Designing an antibody Fv against a Streptomyces response regulator

The target is a response regulator transcription factor from Streptomyces, and the sequence used here may represent just one domain of it.

Target sequence: VDEDAARVRLLTARERDVLVLVAEGMSNADIGARIHLGAGTVKDHVSAIFTKLRVTSRVQAALLAQRAGLLDARPQPKAGR

Its site is mostly helical. One stretch runs from G40 to K52 and includes the charged K43 and D44, while another includes L10, R14 and E15. Loop residues T12 and T56 lie alongside.

Starting Fv: VH: EVQLQQSGPVLVKPGASVKISCKASGYTFTEYNMHWVRQSNGKSLEWIGRIDPEDGGASYKHNFKDKASLTVDKSSSTAYMELHSLTSEDSAVYYCARGEFGYWGQGTTLTVSS VL: QAVVTQESALTTSPGETVTLTCRSSTGAVTDSHYANWVQEKPDHLFTGLIAGTNIRMPGVPARFSGSLIGDKAALTITGAQTEDEAIYFCALSYSGQRVFGGGTKLTVL

A model of the two together, with the target as the first chain:
């Protein structure tokens, strides 16, 4: 059973887009610029997503995204994908 | 069992400074911002500022930038807010809240009385 | 300076659907305003319900949902229960600073 894919499927498309950006190593500031949130607000958003995924760090989140197949030779994430 | 335990009520005279603590447990302290909020006279909540415990970076609402100073001690998982040059208008209940505002401290009542 | 406005009071009944709204004086509320919804119960017991418009916090009942409706952020309680009687605050983000609304007192009769 692929529990990683199941956890990721519970995210909205917007939440998955942010998870991919985190997993690609973007800073909170750069993510905020991309999605139009200030860096401090981005950390709150990222932290809420981590809580929903039951991960505790950016490294764990990146590994989850990789295991769930979100990063495999893909184009840049787009809204609503 | 996330818990934010704040220091007890404070009674001070105008002009004093006070430092309020917020001890966090049950989660990784550095993964969440800590916000500070006050509620005066049962009115709406006022956001004071936030601090990122990872690097100590803080930001403040404009009217609080000379009133409040936010710090953290990572080794004790404790956030602090120091309030300066207190007046009776600063009497309120002060809260720490973990980022995303999911978990709140029990509040610290500050009374500034001449 | 931005002002965040909420209904001062709403009344509903057990089992009914009720929607609370959160308006910005600066224009339409968007995902960039990062709307949060917080519940205050008696004795100053605060609990976060919704972050980022629609992210439900762990342990929050599924009857609570967040959305954007028209130009406002909204908190919808589908099938209200008597324990949902509380004061509900929203907060919006403007350039990284947060502004709370005045709170909505929800009565469940």
């Amino acid at each position: 059973v692929d529990e990683d894919a199941a956890r990721v499927r519970l995210l909205t498309a917007r939440e998955r887009d942010v998870l991919v950006l985190v997993a690609e190593g973007m800073s909170n500031a750069d993510i905020g610029a991309r999605i139009h949130l200030g860096a401090g607000t981005v950390k709150d958003h990222v932290s809420a997503i981590f809580t929903k995924l039951r991960v505790t760090s950016r490294v764990q989140a990146a590994l989850l995204a990789q295991r769930a197949g979100l990063l495999d030779a893909r184009p840049q994430p787009k809204a609503g994908r | 069992e996330v818990q934010l335990q704040q220091s007890g009520p404070v009674l001070v005279k105008p002009g004093a400074s006070v430092k309020i603590s917020c001890k966090a447990s049950g989660y990784t302290f550095t993964e969440y911002n800590m916000h500070w909020v006050r509620q005066s006279n049962g009115k709406s909540l006022e956001w004071i500022g936030r601090i990122d415990p990872e690097d100590g970076g803080a930001s403040y609402k404009h009217n609080f930038k000379d009133k409040a100073s936010l710090t953290v001690d990572k080794s004790s998982s404790t956030a602090y807010m120091e309030l300066h040059s207190l007046t009776s208008e600063d009497s309120a209940v002060y809260y720490c809240a973990r980022g995303e505002f999911g978990y709140w401290g029990q509040g610290t009542t500050l009374t500034v009385s001449s | 300076q931005a002002v965040v406005t909420q209904e001062s009071a709403l009344t509903t009944s057990p089992g009914e659907t009720v929607t609370l709204t959160c308006r910005s004086s600066t224009g339409a509320v968007t995902d960039s305003h990062y709307a949060n919804w917080v519940q205050e119960k008696p004795d100053h017991l605060f609990t976060g319900l919704i972050a980022g418009t629609n992210i439900r916090m762990p342990g929050v009942p599924a009857r609570f949902s967040g959305s954007l409706i028209g130009d406002k952020a909204a908190l919808t309680i589908t099938g209200a229960q008597t324990e949902d009687e509380a004061i509900y605050f929203c907060a919006l983000s403007y350039s990284g600073q947060r502004v709370f609304g005045g709170g909505t007192k929800l009565t469940v009769l």

Binder residues are marked VH or VL and numbered sequentially along each chain, rather than by an antibody numbering scheme. Residues without a chain label belong to the target. All structures and binding effects described here are computational predictions, not experimental observations.

In the starting model, VH N33 and VH H35 hydrogen-bond to D44, VH D52 forms a salt bridge with K43, and VL D31 forms another with R14. Each variant is made from, and compared with, the best design so far, called the incumbent.

1. VH E31, in CDR-H1, packs against T56 and hydrogen-bonds to S47 through its backbone. What does the replacement VH E31G do? Result: Predicted affinity decreases, and the starting design remains the incumbent. The variant has no reliable modelled pose, so its contacts cannot be read. Glycine could still make a backbone hydrogen bond, but it has no side chain to pack and may leave the loop too flexible.

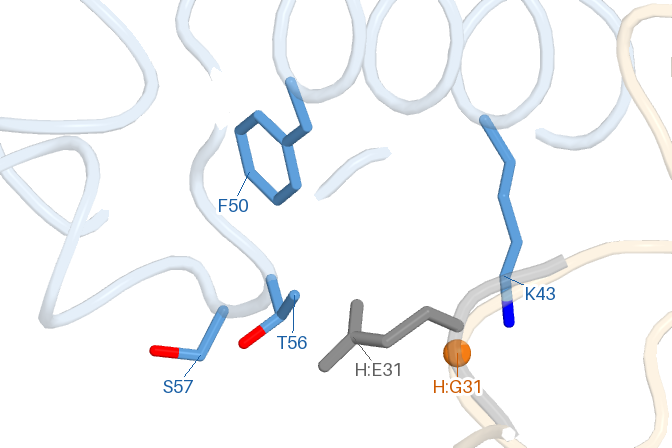
VH E31G near target K43, F50, T56 and S57, with the old side chain in gray, the new residue in orange and target residues in blue. Throughout, dashed lines are the polar contacts of just the one model drawn; only those that persist from model to model count as bonds in the text.

2. Neither VH F101 in CDR-H3 nor VL Y94 in CDR-L3 touches the target consistently. How does a variant with both VH F101D and VL Y94I fare? Result: Predicted affinity increases, and this becomes the incumbent. The new residues make no lasting contact either, but the pose shifts. VH R50 gains a hydrogen bond to T41 and a salt bridge with D44, and VH N33 now packs on D44. VL D31 stops packing on R14, and VL Y34 leaves T41 and D44. The benefit is probably indirect, through how the loops sit, and cannot be assigned to either replacement alone.

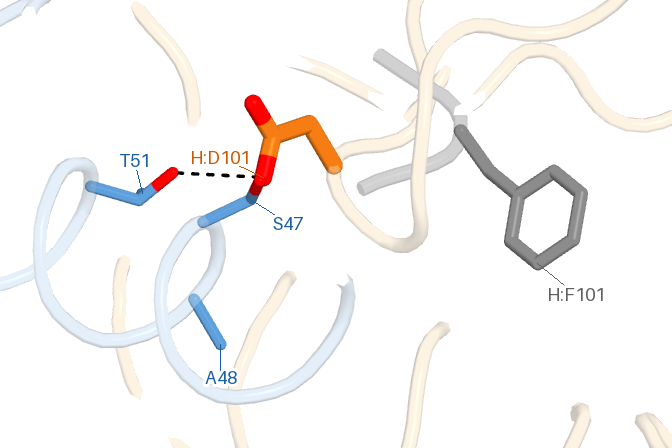
VH F101D near target S47, A48 and T51, with the old binder overlaid on the new pose.

3. In the new incumbent, VH Y32 of CDR-H1 rests against S47 and F50. What follows from VH Y32E? Result: The variant is set aside because predicted affinity decreases. Glutamate hydrogen-bonds to S47 but loses the ring's packing. VH E31 also loses contact with S57, and VH R50 its hydrogen bond to T41. A flexible, charged side chain seems a poor substitute for tyrosine on this uncharged patch.

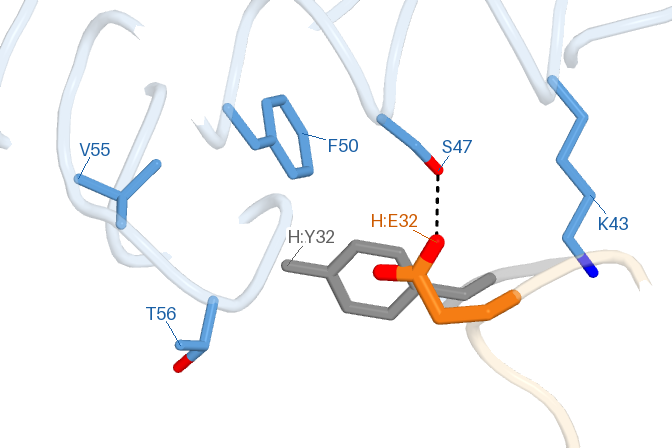
VH Y32E beside target K43, S47, F50, V55 and T56.

4. VL Q97, in CDR-L3, has no persistent contact with the target. What is the effect of VL Q97E? Result: Predicted affinity is essentially unchanged, and the incumbent stays. The glutamate does not engage the target either, so its added charge probably lies too far away to matter.

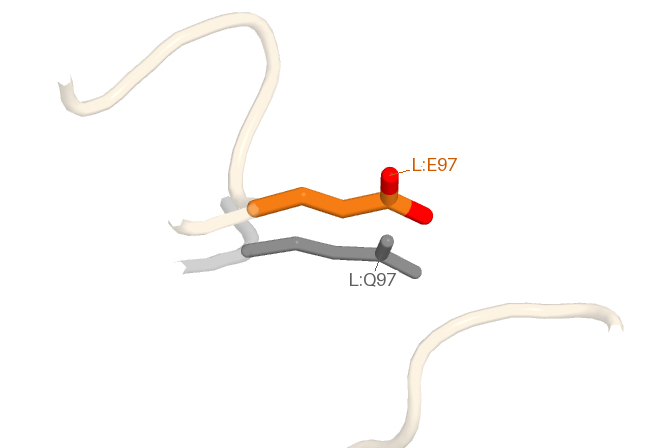
VL Q97E, with no target residue near enough to be drawn.

5. VH Y32 packs on S47 and F50, while VH D101 makes no regular contact. What happens when VH Y32L is combined with VH D101Y? Result: Predicted affinity decreases sharply, and neither replacement is kept. The model cannot place this variant with confidence. Leucine removes a flat ring and its hydroxyl, and tyrosine puts a bulky ring back at VH position 101. Either change, or both, could unsettle the interface.

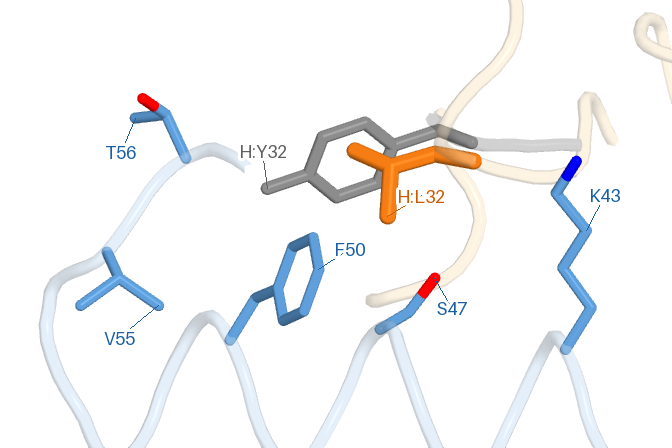
VH Y32L beside target K43, S47, F50, V55 and T56.

6. VH R50, in CDR-H2, hydrogen-bonds to T41 and forms a salt bridge with D44. How does VH R50T compare? Result: With threonine, predicted affinity decreases, so arginine stays. The new residue has no stable contact with the target, and VH N33 stops packing on D44. Threonine is short and neutral, and apparently cannot replace a side chain that reaches across to pair with the aspartate.

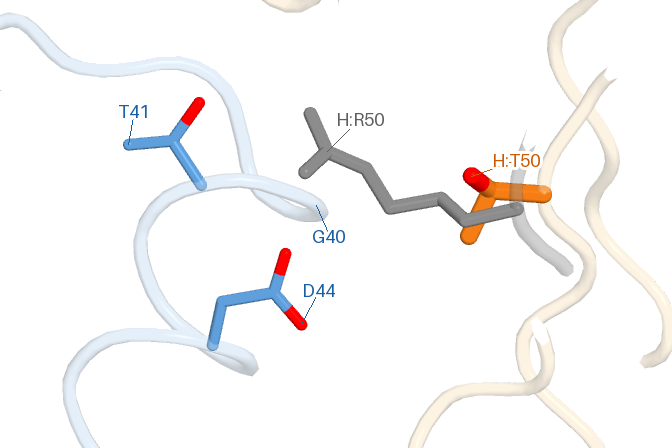
VH R50T facing target G40, T41 and D44.

7. VL I55, in CDR-L2, lies against T51 and K52. What does VL I55F change? Result: This variant takes over as the incumbent, since predicted affinity increases. Phenylalanine keeps those contacts and also reaches L10. Elsewhere, VH E31 gains packing on F50 and VH Y32 a hydrogen bond to T51. The larger ring probably covers more of the nonpolar surface formed by the leucine and the hydrocarbon stem of the lysine.

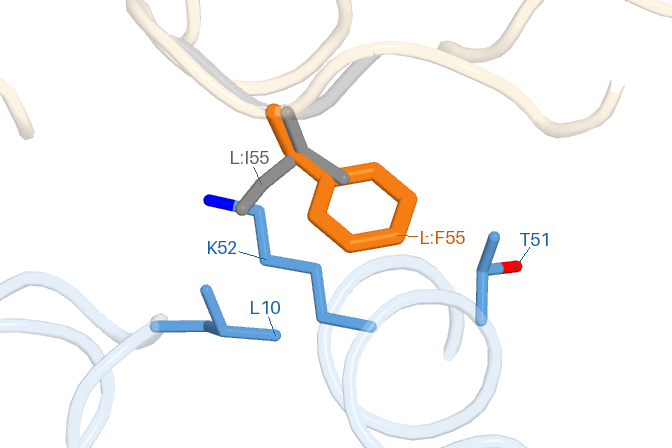
VL I55F with target L10, T51 and K52, the old binder superimposed on the new pose.

8. VH Y32 now packs on S47 and hydrogen-bonds to T51, and VL D31 in CDR-L1 packs on T12. What comes of making VH Y32H and VL D31T together? Result: Predicted affinity decreases, leaving the incumbent in place. Threonine still touches T12. Histidine still touches S47, but the hydrogen bond to T51 is gone, as is the one from the VH E31 backbone to S47. The visible losses point toward the VH replacement, although this variant cannot separate the two.

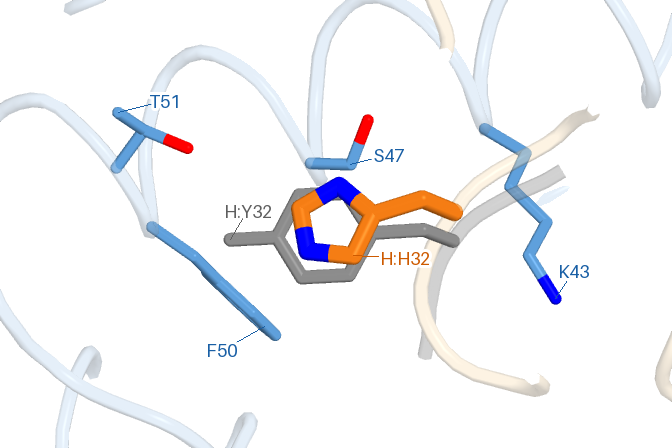
VH Y32H near target K43, S47, F50 and T51.

9. VL Y34, in CDR-L1, packs on E15, H45 and A48, and VL F55 on L10, T51 and K52. Where do VL Y34R and VL F55H take the design? Result: For the pair, predicted affinity decreases, and both are dropped. Arginine packs on and hydrogen-bonds to H45, but it loses A48 and, despite its opposite charge, E15. Histidine retains only K52. Packing shrinks at both positions, and either loss could be responsible.

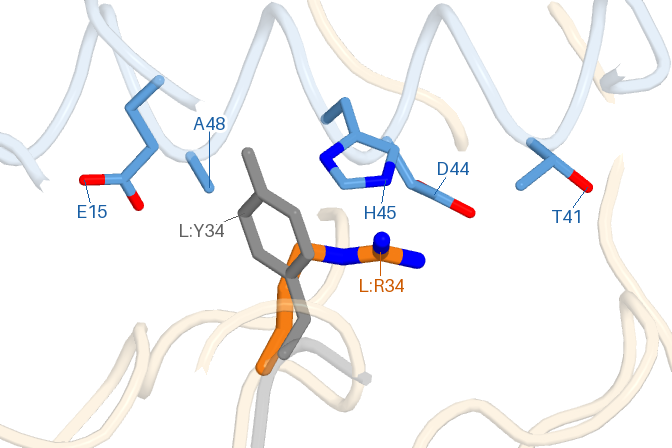
VL Y34R among target E15, T41, D44, H45 and A48.

10. The incumbent still has VH Y32 packed on S47 and bonded to T51. What does VH Y32H do by itself? Result: Predicted affinity decreases, and tyrosine is retained. Histidine packs on S47 and hydrogen-bonds to it, but makes no bond to T51, and the VH E31 backbone again loses S47. This replacement is thus unfavorable even without VL D31T. The smaller ring probably lacks the reach of the tyrosine hydroxyl.

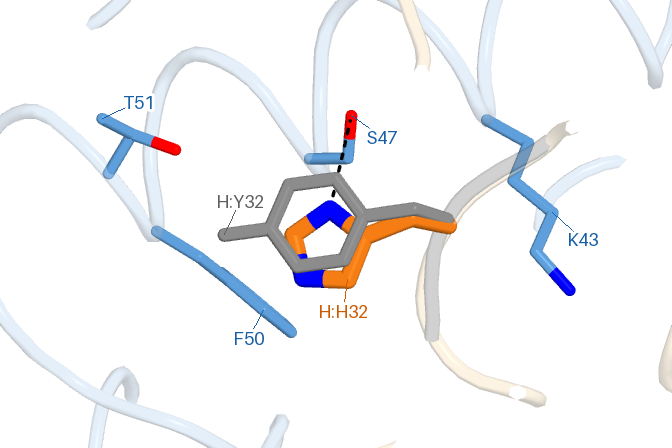
VH Y32H, as a single replacement, near target K43, S47, F50 and T51.

11. VH E100, in CDR-H3, hydrogen-bonds to H45 and packs against D44, which carries the same charge. How does the design respond to VH E100W? Result: There is no appreciable change in predicted affinity, so the incumbent stands. Tryptophan packs on T41, D44 and H45 and removes the like-charge pairing. However, the hydrogen bond to H45 disappears, and VL F55 loses contact with T51. These gains and losses may roughly cancel.

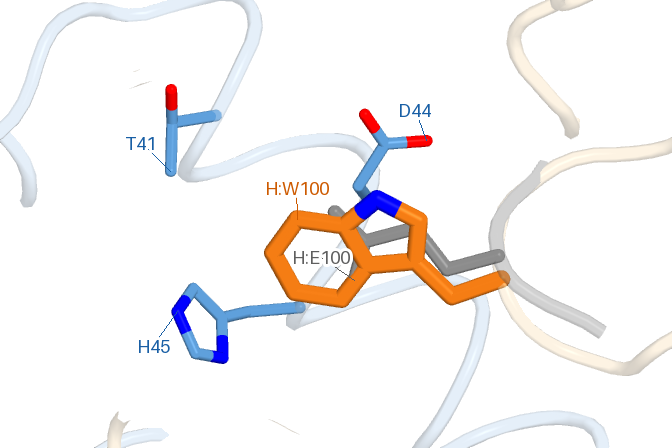
VH E100W next to target T41, D44 and H45.

12. VL Y34 lies against E15, H45 and A48. What is the outcome of VL Y34L? Result: Predicted affinity decreases, and the replacement is discarded. Leucine packs on D44 and H45, giving up E15 and A48, and VH H35 stops packing on D44. New hydrogen bonds from VL D31 to T12 and from VL N54 to K52 do not compensate. A purely nonpolar side chain is probably ill suited to a spot bordered by acidic residues and a histidine.

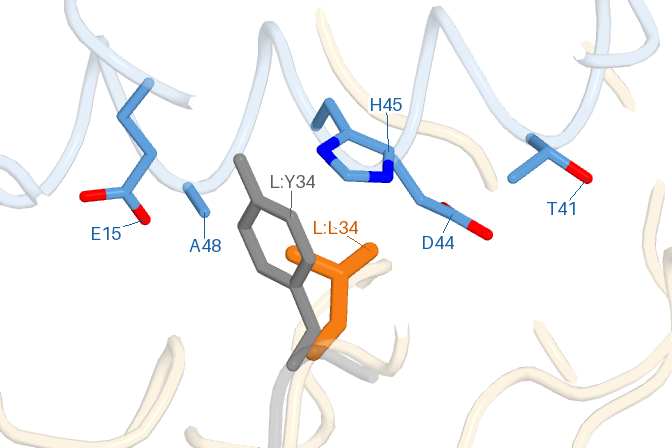
VL Y34L among target E15, T41, D44, H45 and A48.

13. VH E100 contacts D44 and H45, while VL F55 covers L10, T51 and K52. What happens with VH E100P plus VL F55N? Result: The incumbent is kept, as predicted affinity decreases. Proline packs on D44, S47 and A48, and asparagine touches only K52. The hydrogen bonds from VH Y32 to T51 and from VH R50 to T41 vanish, along with VH H35's packing on D44. Proline may distort CDR-H3, and asparagine leaves L10 uncovered, but their shares of the loss are unknown.

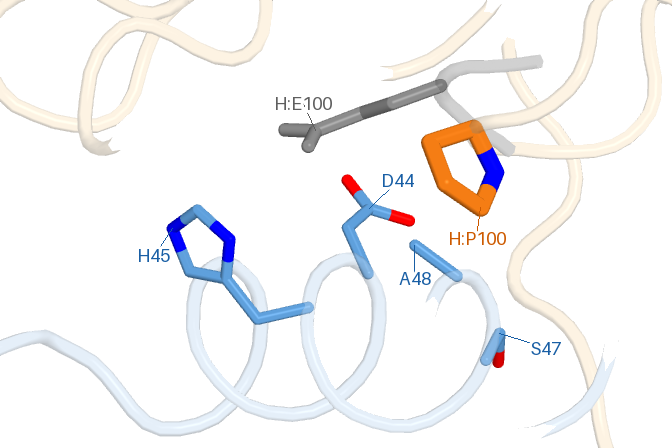
VH E100P near target D44, H45, S47 and A48.

14. VL Y34 remains packed on E15, H45 and A48. How does VL Y34H perform? Result: Predicted affinity increases, making this the incumbent. Histidine keeps the packing on H45 and hydrogen-bonds to E15. Nearby, VL D31 now packs on R14 and hydrogen-bonds to the backbone of A13 and R14. Packing is lost at A48, between VH H35 and D44, and between VL F55 and T51. The compact polar ring seems to give E15 a partner, which neither leucine nor arginine did, and may let CDR-L1 settle closer.

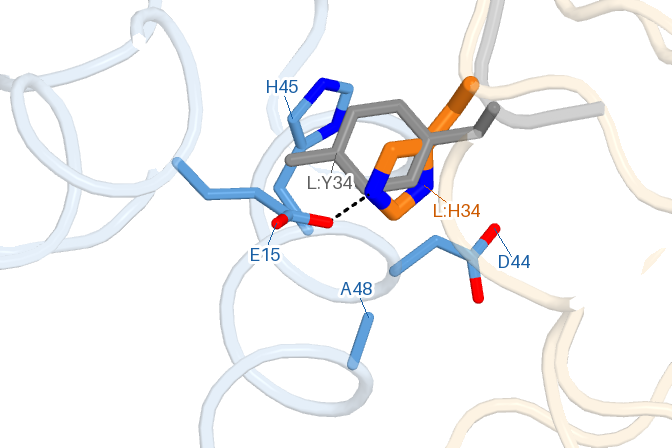
VL Y34H among target E15, D44, H45 and A48.

15. VH Y32 packs on S47 and hydrogen-bonds to T51. VH R50 packs on G40, hydrogen-bonds to T41 and pairs with D44. What do VH Y32W and VH R50K do together? Result: Predicted affinity decreases, and neither is adopted. Tryptophan keeps the tyrosine's contacts and adds F50 and T56, while VH T28, VH E31 and VH D101 gain contacts with the T56 backbone, S57 and T51, respectively. Lysine preserves the salt bridge but loses G40 and T41, and VL D31 lets go of A13 and R14. The bigger ring may tilt the Fv, or lysine may lack arginine's hydrogen-bonding spread; the variant cannot tell these apart.

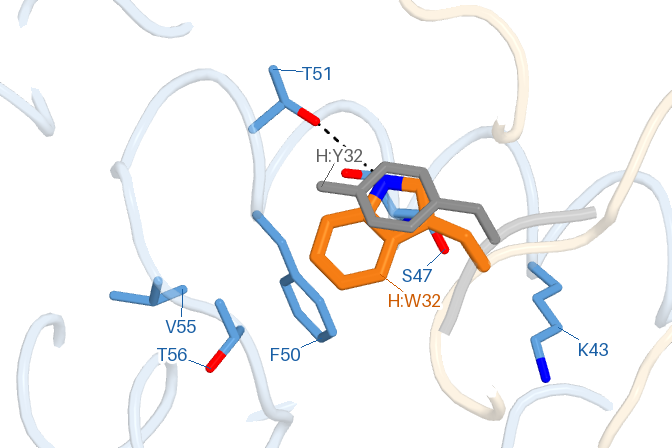
VH Y32W beside target K43, S47, F50, T51, V55 and T56.

The best design overall is variant 14, which carries VH F101D, VL Y94I, VL I55F and VL Y34H. Its predicted affinity increases greatly over the start, and its interface is modelled with confidence. In this final model, VH D101 also hydrogen-bonds to T51, a contact not seen when it was introduced.

Final Fv: VH: EVQLQQSGPVLVKPGASVKISCKASGYTFTEYNMHWVRQSNGKSLEWIGRIDPEDGGASYKHNFKDKASLTVDKSSSTAYMELHSLTSEDSAVYYCARGEDGYWGQGTTLTVSS VL: QAVVTQESALTTSPGETVTLTCRSSTGAVTDSHHANWVQEKPDHLFTGLIAGTNFRMPGVPARFSGSLIGDKAALTITGAQTEDEAIYFCALSISGQRVFGGGTKLTVL

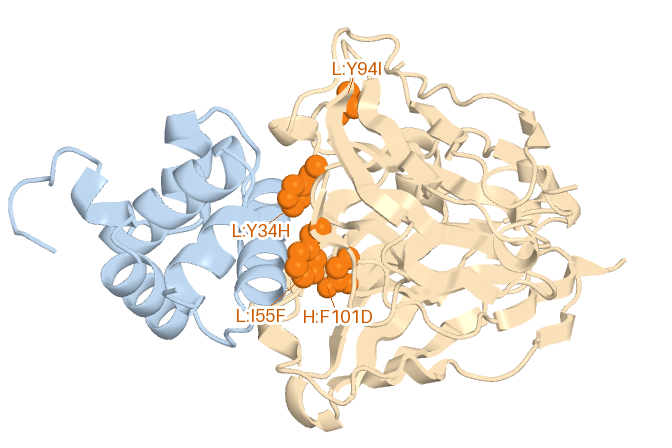
The whole final complex, with the target in pale blue, the binder in pale orange and side chains that differ from the start as orange spheres.

What does this target want from a binder? The predictions favor polar and charged partners along the G40 to K52 stretch. Arginine at VH 50 bridges T41 and D44, alongside VH N33 and VH H35, while VH D52 pairs with K43. Tyrosine is favored at VH 32, where it packs on S47 and reaches T51, and glutamate does better than glycine at VH 31.

On the VL side, the predictions favor a large nonpolar ring at VL 55, over L10 and K52, and a compact hydrogen-bonding ring at VL 34, between E15 and H45. VH D101 and VL I94 are supported only as a pair. Glutamate at VL 97 and tryptophan at VH 100 make little predicted difference.

The changes to avoid are glycine at VH 31, glutamate or histidine at VH 32, a short neutral residue at VH 50 and leucine at VL 34. Smaller polar residues at VL 55 also look unpromising, though they were tried only in combination.